Scientist: A phenylalanine sits in a loop of the Pediococcus head-tail adaptor protein, with both chains of an antibody Fv gathered around it.

The target is: MKGINYSRLDFKIELGNQELTNKVNPNTGERVSDFVAKRKIWAAQWSFTVNQNLSLQGLGIKNAVGFVIRHKSLIEQYTYVKYGSELYRIQNIDVDDGSQSNGFDLITCTKEVINHA

The starting antibody is: VH: QVQLVQSGAEVKKPGSSVKVSCKASGGTFSNYAISWVRQAPGQGLEWMGGILLYLGATNYAQKFQGRVTITADESTSTAYMELSSLRSEDTAVYYCARHNGPFGPPGASGGFDLGIWGQGTTVTVSS VL: QSALTQPASVSASPGQSITISCTGTSSDVGRLNLVSWYQQHPGKAPKLLIFDVNQRSSGVSHRFSGSKSGNTASLTISGLQAEDEADYYCASSTFTMRQVFGTGTKVTVL

Folding the sequences together gives this model.
Amino acid sequence: MKGINYSRLDFKIELGNQELTNKVNPNTGERVSDFVAKRKIWAAQWSFTVNQNLSLQGLGIKNAVGFVIRHKSLIEQYTYVKYGSELYRIQNIDVDDGSQSNGFDLITCTKEVINHA
Amino acid sequence: QVQLVQSGAEVKKPGSSVKVSCKASGGTFSNYAISWVRQAPGQGLEWMGGILLYLGATNYAQKFQGRVTITADESTSTAYMELSSLRSEDTAVYYCARHNGPFGPPGASGGFDLGIWGQGTTVTVSS
Amino acid sequence: QSALTQPASVSASPGQSITISCTGTSSDVGRLNLVSWYQQHPGKAPKLLIFDVNQRSSGVSHRFSGSKSGNTASLTISGLQAEDEADYYCASSTFTMRQVFGTGTKVTVL
């Protein structure tokens, strides 16, 4: 009988939010926002089929990327995923509402365009 | 063509457990997801839970949480569903079904529709 | 999770078209385009007809079509034939394998 093989979750992602910093844009006087990581977790990448991506585009979710994680409570409060140099906006989290220890969650994201200024 | 062949009918007493098997033949098994769906006499379909074989991870319907255990054995291409603390209202036909498309290695993608169904296993709970 | 609402029965004569509704909420049918339709003849396992709202499963007649608007999905059977007499179930899926089935519709060919 094969149990869960979490070794297939073989890279880490960071979950967090965009938060105002103490830095100020000298031209506008406005405070600068930046990604602040709150959790670091093991993940695997999930690919959507062509038809699923077309359907997601019809719902306003373009170029979706999925991350599979071991079920974690209290992750709904995060709005961004960072993986390497890439920032992703969380569009949806499908959670295991059965509270089973062997469960998983799917985080559906879109790639965020990073300002070059 | 992949076929799902389930174990035979069972008659059980209240308070006991049943374990139904679902063997895949004629195709690949190990990178798919398998769900279990039941149907009480004269009633509709009810999802019980599923297993993502690539990770061995399970999700269950809240109604069955704590009573259902779904497992798989990749070496025999067989999934199992065990339901404990049986009651008369658990009398039903139990189906296994495979989700379309493979789930697993990077770049693989799968569907969430249930494309291939087993023949069903009748479980009768009576004293 | 409450079952998706379907009419209990629909009947029509051979050659006519019927439409079966499947009403859920913004949390299921309205959330994602992961809606499927299944046909079940008496004593048989269900058979997938439609997935991803409007995609026909392999070998399914072009007489079957699916659509969705808001929180309601629809299955249309055109050119109704005797073998179409069966029970029909919609389902809304999540990316974690979860299925919410409809209440089922018995189709009778008169």
């Amino acid at each position: 009988m094969k149990g869960i093989n979490y070794s297939r979750l073989d890279f880490k992602i960071e979950l967090g939010n965009q938060e105002l910093t103490n830095k100020v844009n000298p031209n506008t006087g406005e405070r600068v926002s930046d990604f602040v990581a709150k959790r670091k977790i093991w993940a695997a990448q999930w690919s959507f089929t062509v038809n699923q991506n077309l359907s997601l585009q019809g719902l306003g979710i373009k170029n979706a990327v999925g991350f599979v994680i071991r079920h974690k409570s209290l992750i709904e409060q995060y709005t961004y995923v960072k993986y390497g140099s890439e920032l992703y906006r969380i569009q949806n989290i499908d959670v295991d509402d059965g509270s089973q220890s062997n469960g998983f969650d799917l985080i559906t994201c879109t790639k965020e365009v990073i300002n070059h200024a | 063509q992949v076929q799902l062949v389930q174990s035979g009918a069972e008659v059980k007493k209240p308070g006991s457990s049943v374990k139904v098997s679902c063997k895949a033949s004629g195709g690949t098994f190990s990178n798919y997801a398998i769900s279990w769906v039941r149907q009480a006499p004269g009633q509709g379909l009810e999802w019980m839970g599923g297993i993502l074989l690539y990770l061995g991870a399970t999700n269950y319907a809240q109604k069955f949480q704590g009573r259902v255990t779904i497992t798989a054995d990749e070496s025999t291409s067989t999934a199992y569903m065990e339901l404990s603390s049986l009651r008369s209202e658990d009398t039903a036909v139990y189906y296994c079904a495979r989700h379309n498309g493979p789930f697993g290695p990077p770049g693989a993608s799968g569907g969430f529709d249930l494309g291939i169904w087993g023949q069903g296993t009748t479980v009768t709970v009576s004293s | 999770q409450s079952a998706l609402t379907q009419p209990a029965s629909v009947s029509a004569s051979p050659g006519q078209s019927i439409t079966i509704s499947c009403t859920g909420t913004s949390s299921d049918v309205g959330r994602l385009n992961l809606v499927s339709w299944y046909q079940q003849h008496p004593g048989k396992a269900p058979k997938l007809l439609i997935f991803d709202v409007n995609q026909r499963s392999s070998g399914v007649s072009h007489r079957f079509s699916g659509s969705k608007s808001g929180n309601t999905a629809s299955l249309t059977i055109s050119g109704l034939q005797a073998e179409d007499e069966a029970d029909y179930y919609c389902a809304s899926s999540t990316f974690t394998m979860r299925q919410v089935f409809g209440t089922g519709t018995k189709v009778t060919v008169l």

What surrounds that ring?

Colleague: That is target F104, touched by heavy-chain CDR-H2 and light-chain CDR-L3. The site also offers W46, the basic R8, and the acidic D94, D96 and D97. Numbering runs sequentially along each chain. Every structure and binding outcome here is computed rather than measured.

Scientist: With the starting antibody as parent, what does heavy-chain Y54V + light-chain R31S do?

Colleague: Heavy-chain Y54 lies against target R8 and makes a backbone hydrogen bond to it. Light-chain R31 hydrogen-bonds to target N92 and forms a salt bridge with D94. The mutant is predicted to bind worse. It has no reliable pose, so the loss of the ring or the charge is only a plausible cause.

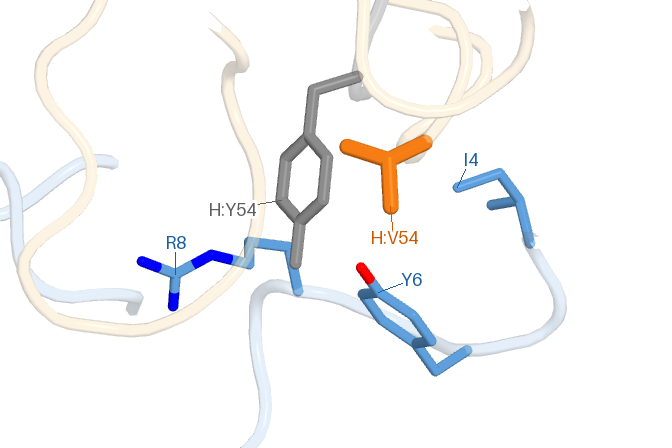
Heavy-chain Y54V is shown with the old side chain gray, the new one orange, and target I4, Y6 and R8 blue. Dashes in these pictures mark polar contacts in a single prediction; a bond that most other predictions lack is treated as absent in the text.

Scientist: And heavy-chain A108V + light-chain F95P?

Colleague: The alanine only grazes target S47, while the phenylalanine nestles among target F48, L56, D94 and L106. Computed binding goes down, and the placement is uncertain. Proline probably cannot fill that largely hydrophobic patch, though the valine may contribute too.

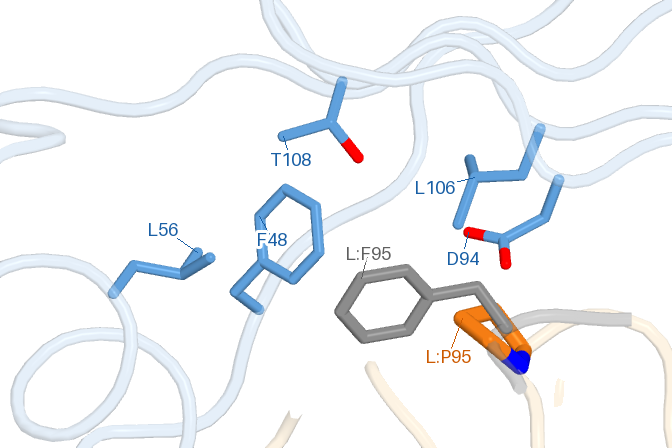
Light-chain F95P is shown with target F48, L56, D94 and L106.

Scientist: What about light-chain Q55Y alone?

Colleague: This CDR-L2 glutamine rests on N51 in a target helix. The mutant scores about level with the parent, which stays. Tyrosine meets the same asparagine, so its ring apparently adds little.

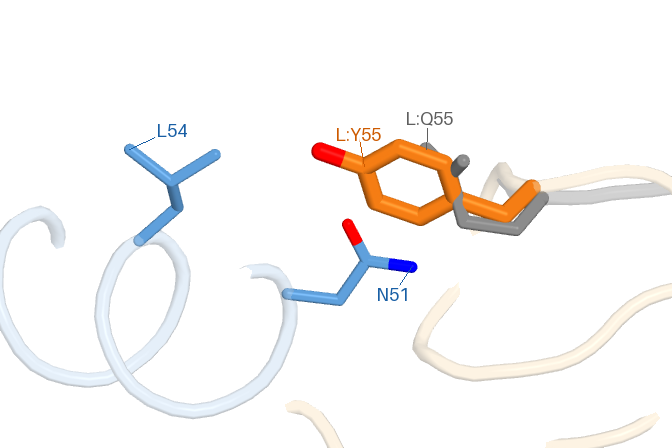
Light-chain Q55Y appears beside target N51 and L54.

Scientist: How does heavy-chain S109F + F112Y fare?

Colleague: Both lie in CDR-H3, the serine against target S47 and the phenylalanine against target W46 and Q52. The modelled interaction gets weaker. No dependable pose emerges, so I can only suspect crowding by the new ring or a poorly accommodated hydroxyl.

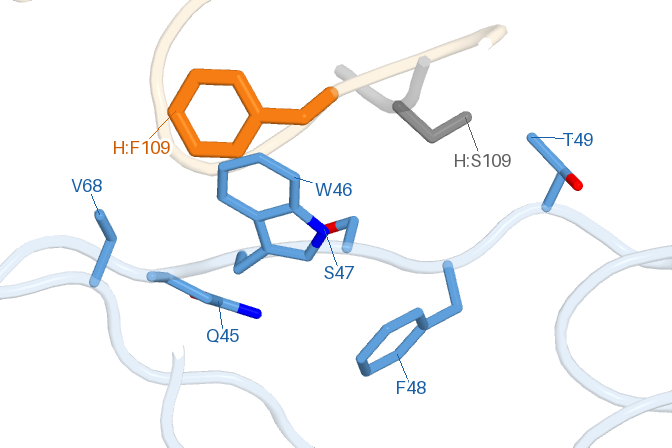
Heavy-chain S109F is drawn with target W46, S47, F48 and T49.

Scientist: What happens with heavy-chain N59I?

Colleague: The asparagine contacts target D96 and F104 and hydrogen-bonds to the F104 backbone. Computed binding is essentially unchanged, and the replacement is not kept. Isoleucine touches both residues without the hydrogen bond, suggesting that the bond is dispensable or that nonpolar contact compensates.

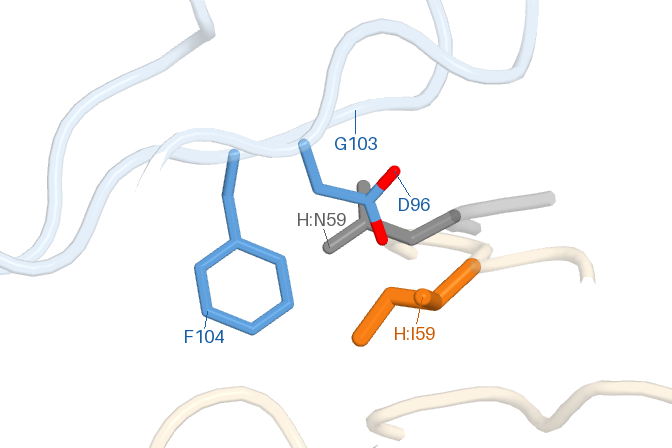
Heavy-chain N59I is shown near target D96, G103 and F104.

Scientist: And heavy-chain A57L + F103T?

Colleague: The CDR-H2 alanine touches target F104, and the CDR-H3 phenylalanine leans on target W46. This mutant is predicted to bind better and becomes the parent. Leucine reaches target I4 as well as F104, and threonine still meets W46, although heavy-chain L55 loses target L9. Fuller hydrophobic packing by the new leucine is a reasonable guess, but neither replacement is tested alone.

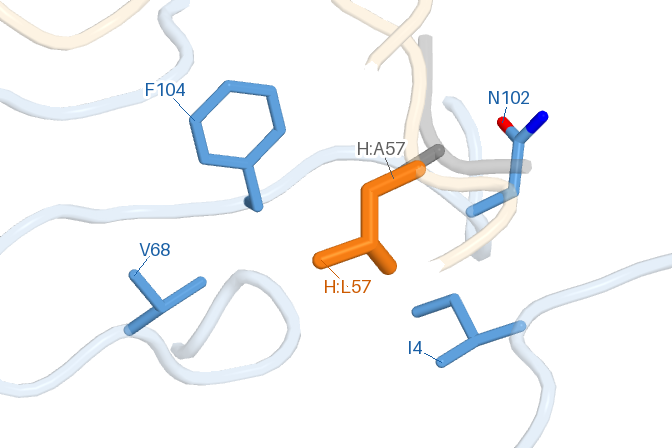
Heavy-chain A57L appears with target I4, V68, N102 and F104.

Scientist: What does heavy-chain Y54D + light-chain R98M do?

Colleague: The tyrosine still lies against target R8, and the arginine forms salt bridges with target D96 and D97. The mutant scores below the parent. Aspartate pairs with target R8, but methionine only brushes D97. Heavy-chain A72 gains a backbone hydrogen bond with target K2, while light-chain T96 loses target D105. The new bonds probably fail to repay the lost ring packing and arginine salt bridges.

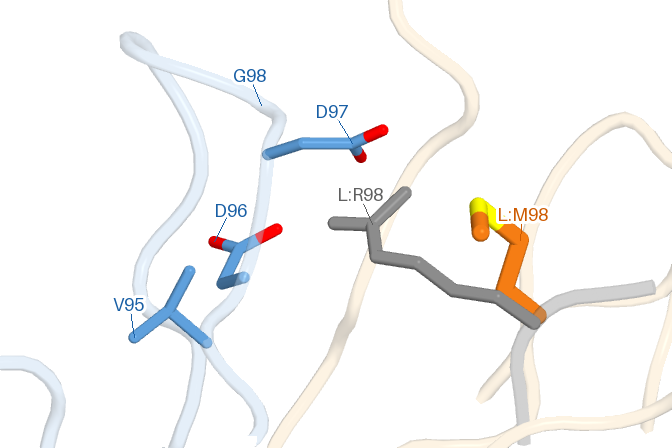
Light-chain R98M is drawn beside target V95, D96, D97 and G98.

Scientist: How about heavy-chain Y54F + L57N?

Colleague: The tyrosine contacts target R8, and the leucine spans target I4 and F104. Computed binding goes down sharply, with no trustworthy pose. A polar amide likely suits those hydrophobic neighbours poorly, though the missing tyrosine hydroxyl could also matter.

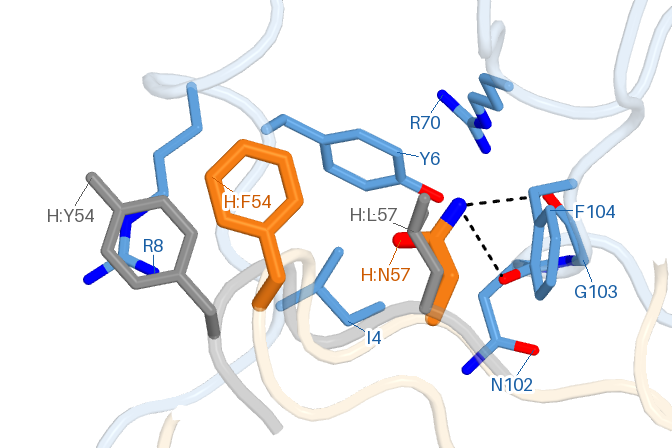
Heavy-chain Y54F + L57N is shown with target I4, Y6, R8 and F104.

Scientist: And heavy-chain L55M?

Colleague: In this parent the leucine rests against target R8. The modelled interaction holds about steady, so the parent stays. Methionine touches target A44 instead, which looks like an even trade.

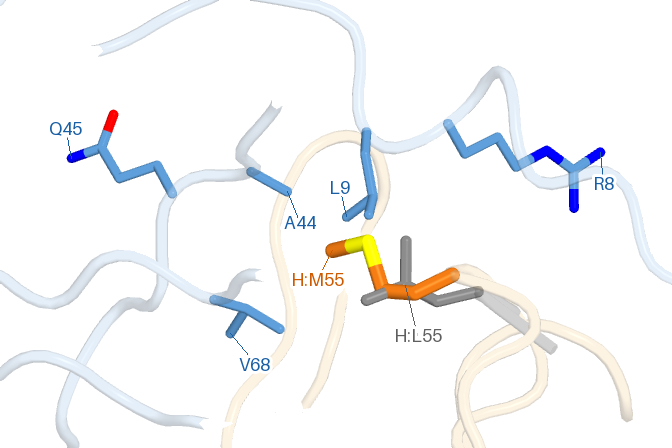
Heavy-chain L55M appears among target R8, L9, A44 and V68.

Scientist: What comes of heavy-chain L55F + A108S?

Colleague: The leucine lies on target R8, and the alanine skims target W46 and S47. The mutant scores above the parent and takes its place. Phenylalanine contacts target R8, L9 and A44, with a backbone hydrogen bond to N5. Serine meets target W46, and its backbone bonds with that of S47. The broad ring may cover this patch more fully than leucine or methionine, but either replacement could supply the gain.

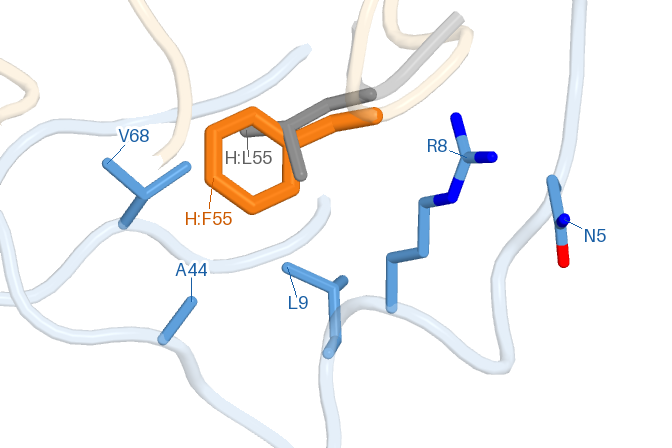
Heavy-chain L55F is drawn with target N5, R8, L9 and A44.

Scientist: What about heavy-chain L57Y + S109D?

Colleague: The leucine now sits against target L9 and F104, and the serine against target T49. The mutant is predicted to bind far worse. Its placement is too uncertain to read contacts from, but burying either a hydroxyl or a charge without a partner could be costly.

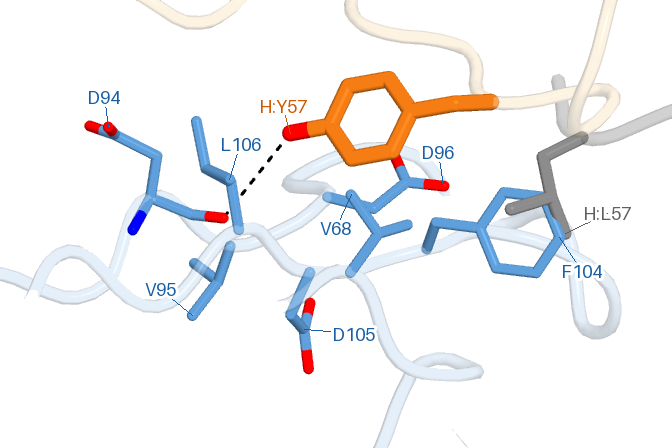
Heavy-chain L57Y is shown near target V68, D96, F104 and L106.

Scientist: And heavy-chain S109V + light-chain F95H?

Colleague: The serine touches target T49, while the phenylalanine contacts target F48, Q52, L56, D94 and L106. The modelled interaction gets weaker. Histidine hydrogen-bonds to target D94 but gives up Q52 and L56, and valine scarcely reaches S47 and T49. Elsewhere, contacts form with target W46 and N92, and a hydrogen bond to S55 disappears. A smaller, polar ring may fit the hydrophobic patch less well, though the valine could share the blame.

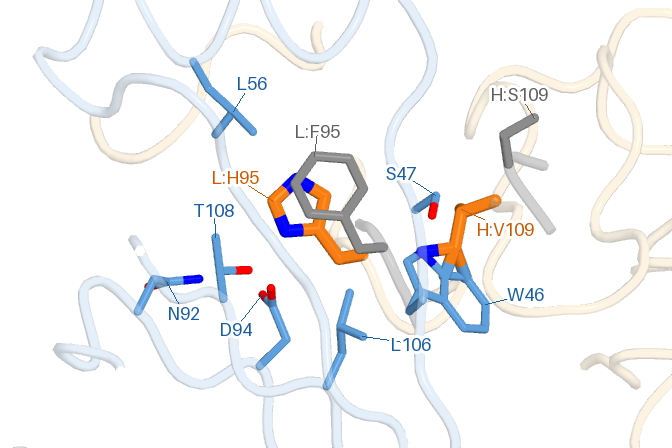
Heavy-chain S109V + light-chain F95H appears with target W46, S47, L56, D94 and L106.

Scientist: How does heavy-chain G56N + L57N turn out?

Colleague: The glycine grazes target G3 and I4, beside the leucine on target L9 and F104. Computed binding goes down steeply, and no reliable pose remains. Both mutants with asparagine at heavy-chain 57 fare badly, which suggests a need for nonpolar character, although losing glycine might also strain the loop.

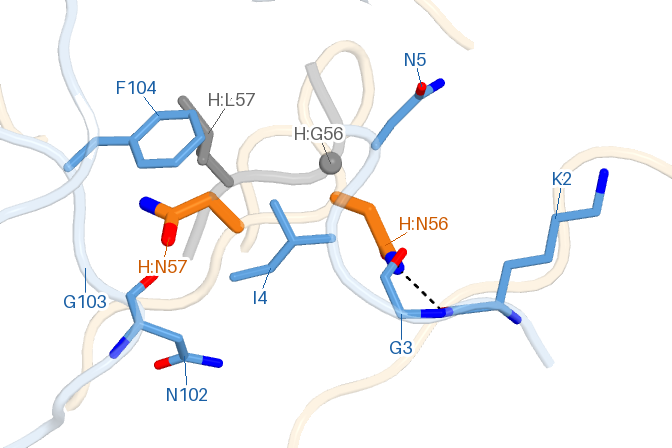
Heavy-chain G56N + L57N is drawn with target G3, I4, N5 and F104.

Scientist: What does heavy-chain G107Y do?

Colleague: This CDR-H3 glycine has no consistent contact with the target. The mutant scores about the same as the parent and is not carried forward. Tyrosine finds no steady partner either, which may explain why. Heavy-chain T58 gains backbone hydrogen bonds with target N102 and G103, without evident benefit.

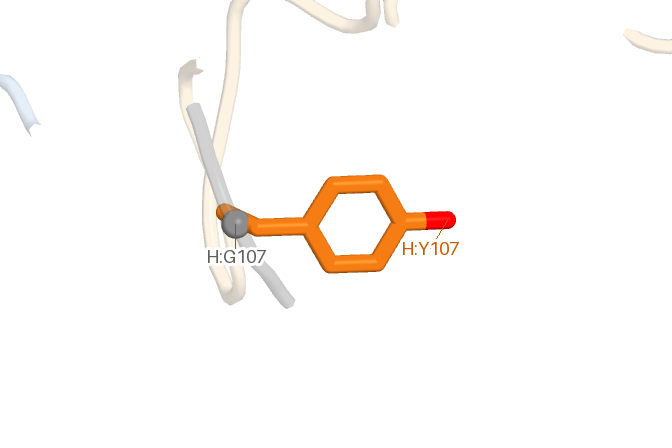
Heavy-chain G107Y is shown with no target residue close enough to draw.

Scientist: And heavy-chain L57F + light-chain N33Y?

Colleague: The leucine contacts target L9 and F104. The asparagine rests on target S55 and makes a backbone hydrogen bond to it. The mutant is predicted to bind worse. Phenylalanine adds target I4 and V68, while tyrosine shifts to target L59. Other contacts form too, but light-chain R31 and F95 lose target D94, and light-chain D52 loses its hydrogen bond to target N51. The added bulk may unseat the light chain, at a cost that the extra packing cannot cover.

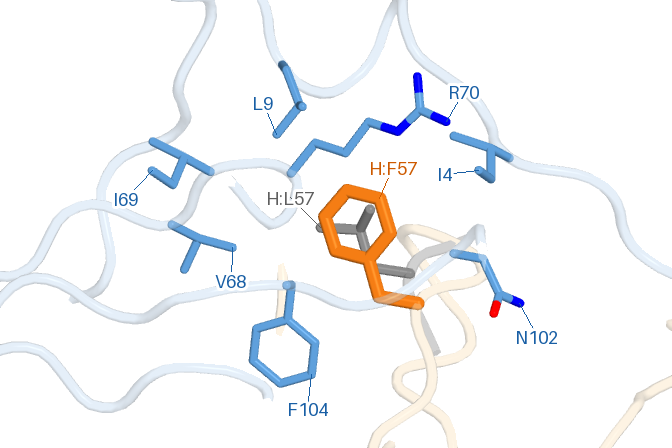
Heavy-chain L57F appears among target I4, L9, V68 and F104.

Scientist: What happens with heavy-chain G110M?

Colleague: This CDR-H3 glycine makes a backbone hydrogen bond to target Q52. The modelled interaction gets stronger, and the mutant becomes the parent. Methionine keeps that bond and lies against target W46, while light-chain D52 gains packing against target N51. Here a single replacement earns the credit, probably because a flexible, nonpolar side chain covers tryptophan surface that glycine cannot reach.

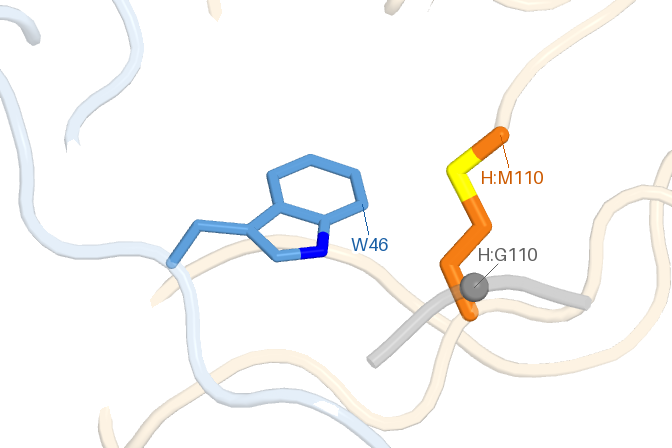
Heavy-chain G110M is drawn beside target W46.

Scientist: Which design is best overall?

Colleague: The one carrying heavy-chain L55F + A57L + F103T + A108S + G110M, with the light chain unchanged. It is predicted to bind far better than the start, with moderate confidence in the modelled interface.

Its sequence is: VH: QVQLVQSGAEVKKPGSSVKVSCKASGGTFSNYAISWVRQAPGQGLEWMGGILLYFGLTNYAQKFQGRVTITADESTSTAYMELSSLRSEDTAVYYCARHNGPTGPPGSSMGFDLGIWGQGTTVTVSS VL: QSALTQPASVSASPGQSITISCTGTSSDVGRLNLVSWYQQHPGKAPKLLIFDVNQRSSGVSHRFSGSKSGNTASLTISGLQAEDEADYYCASSTFTMRQVFGTGTKVTVL

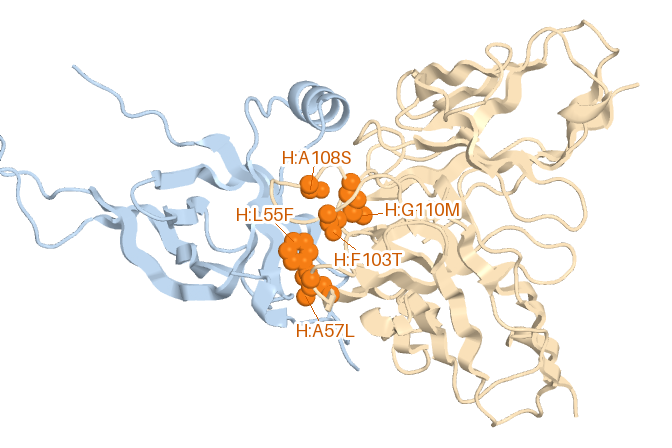
The whole final complex shows the target pale blue, the antibody pale orange, and side chains that differ from the start as orange spheres.

Scientist: So what does this target want from a binder?

Colleague: The predictions favor hydrophobic cover with polar partners around it. Heavy-chain F55 spreads a ring over target R8, L9, A44 and V68, and heavy-chain L57 sets an aliphatic side chain against target Y6, L9 and F104, though each arrives with a second replacement. Heavy-chain L52 and N59 and light-chain T96 and M97 also surround target F104. Nonpolar heavy-chain M110 and F112 cover target W46.

They also favor keeping heavy-chain Y54 on target R8, the ring of light-chain F95 among target F48, L56 and L106, and positive light-chain R31 and R98 opposite target D94 and D96.

Scientist: And what should a designer avoid?

Colleague: The predictions disfavor asparagine or aromatic rings at heavy-chain 57, larger or charged replacements for heavy-chain S109, proline or histidine at light-chain 95, and removing those arginines. Each warning rests on paired replacements, so the blame is uncertain. Adding a ring that reaches no new partner, as at light-chain 55 or heavy-chain 107, brings no predicted gain.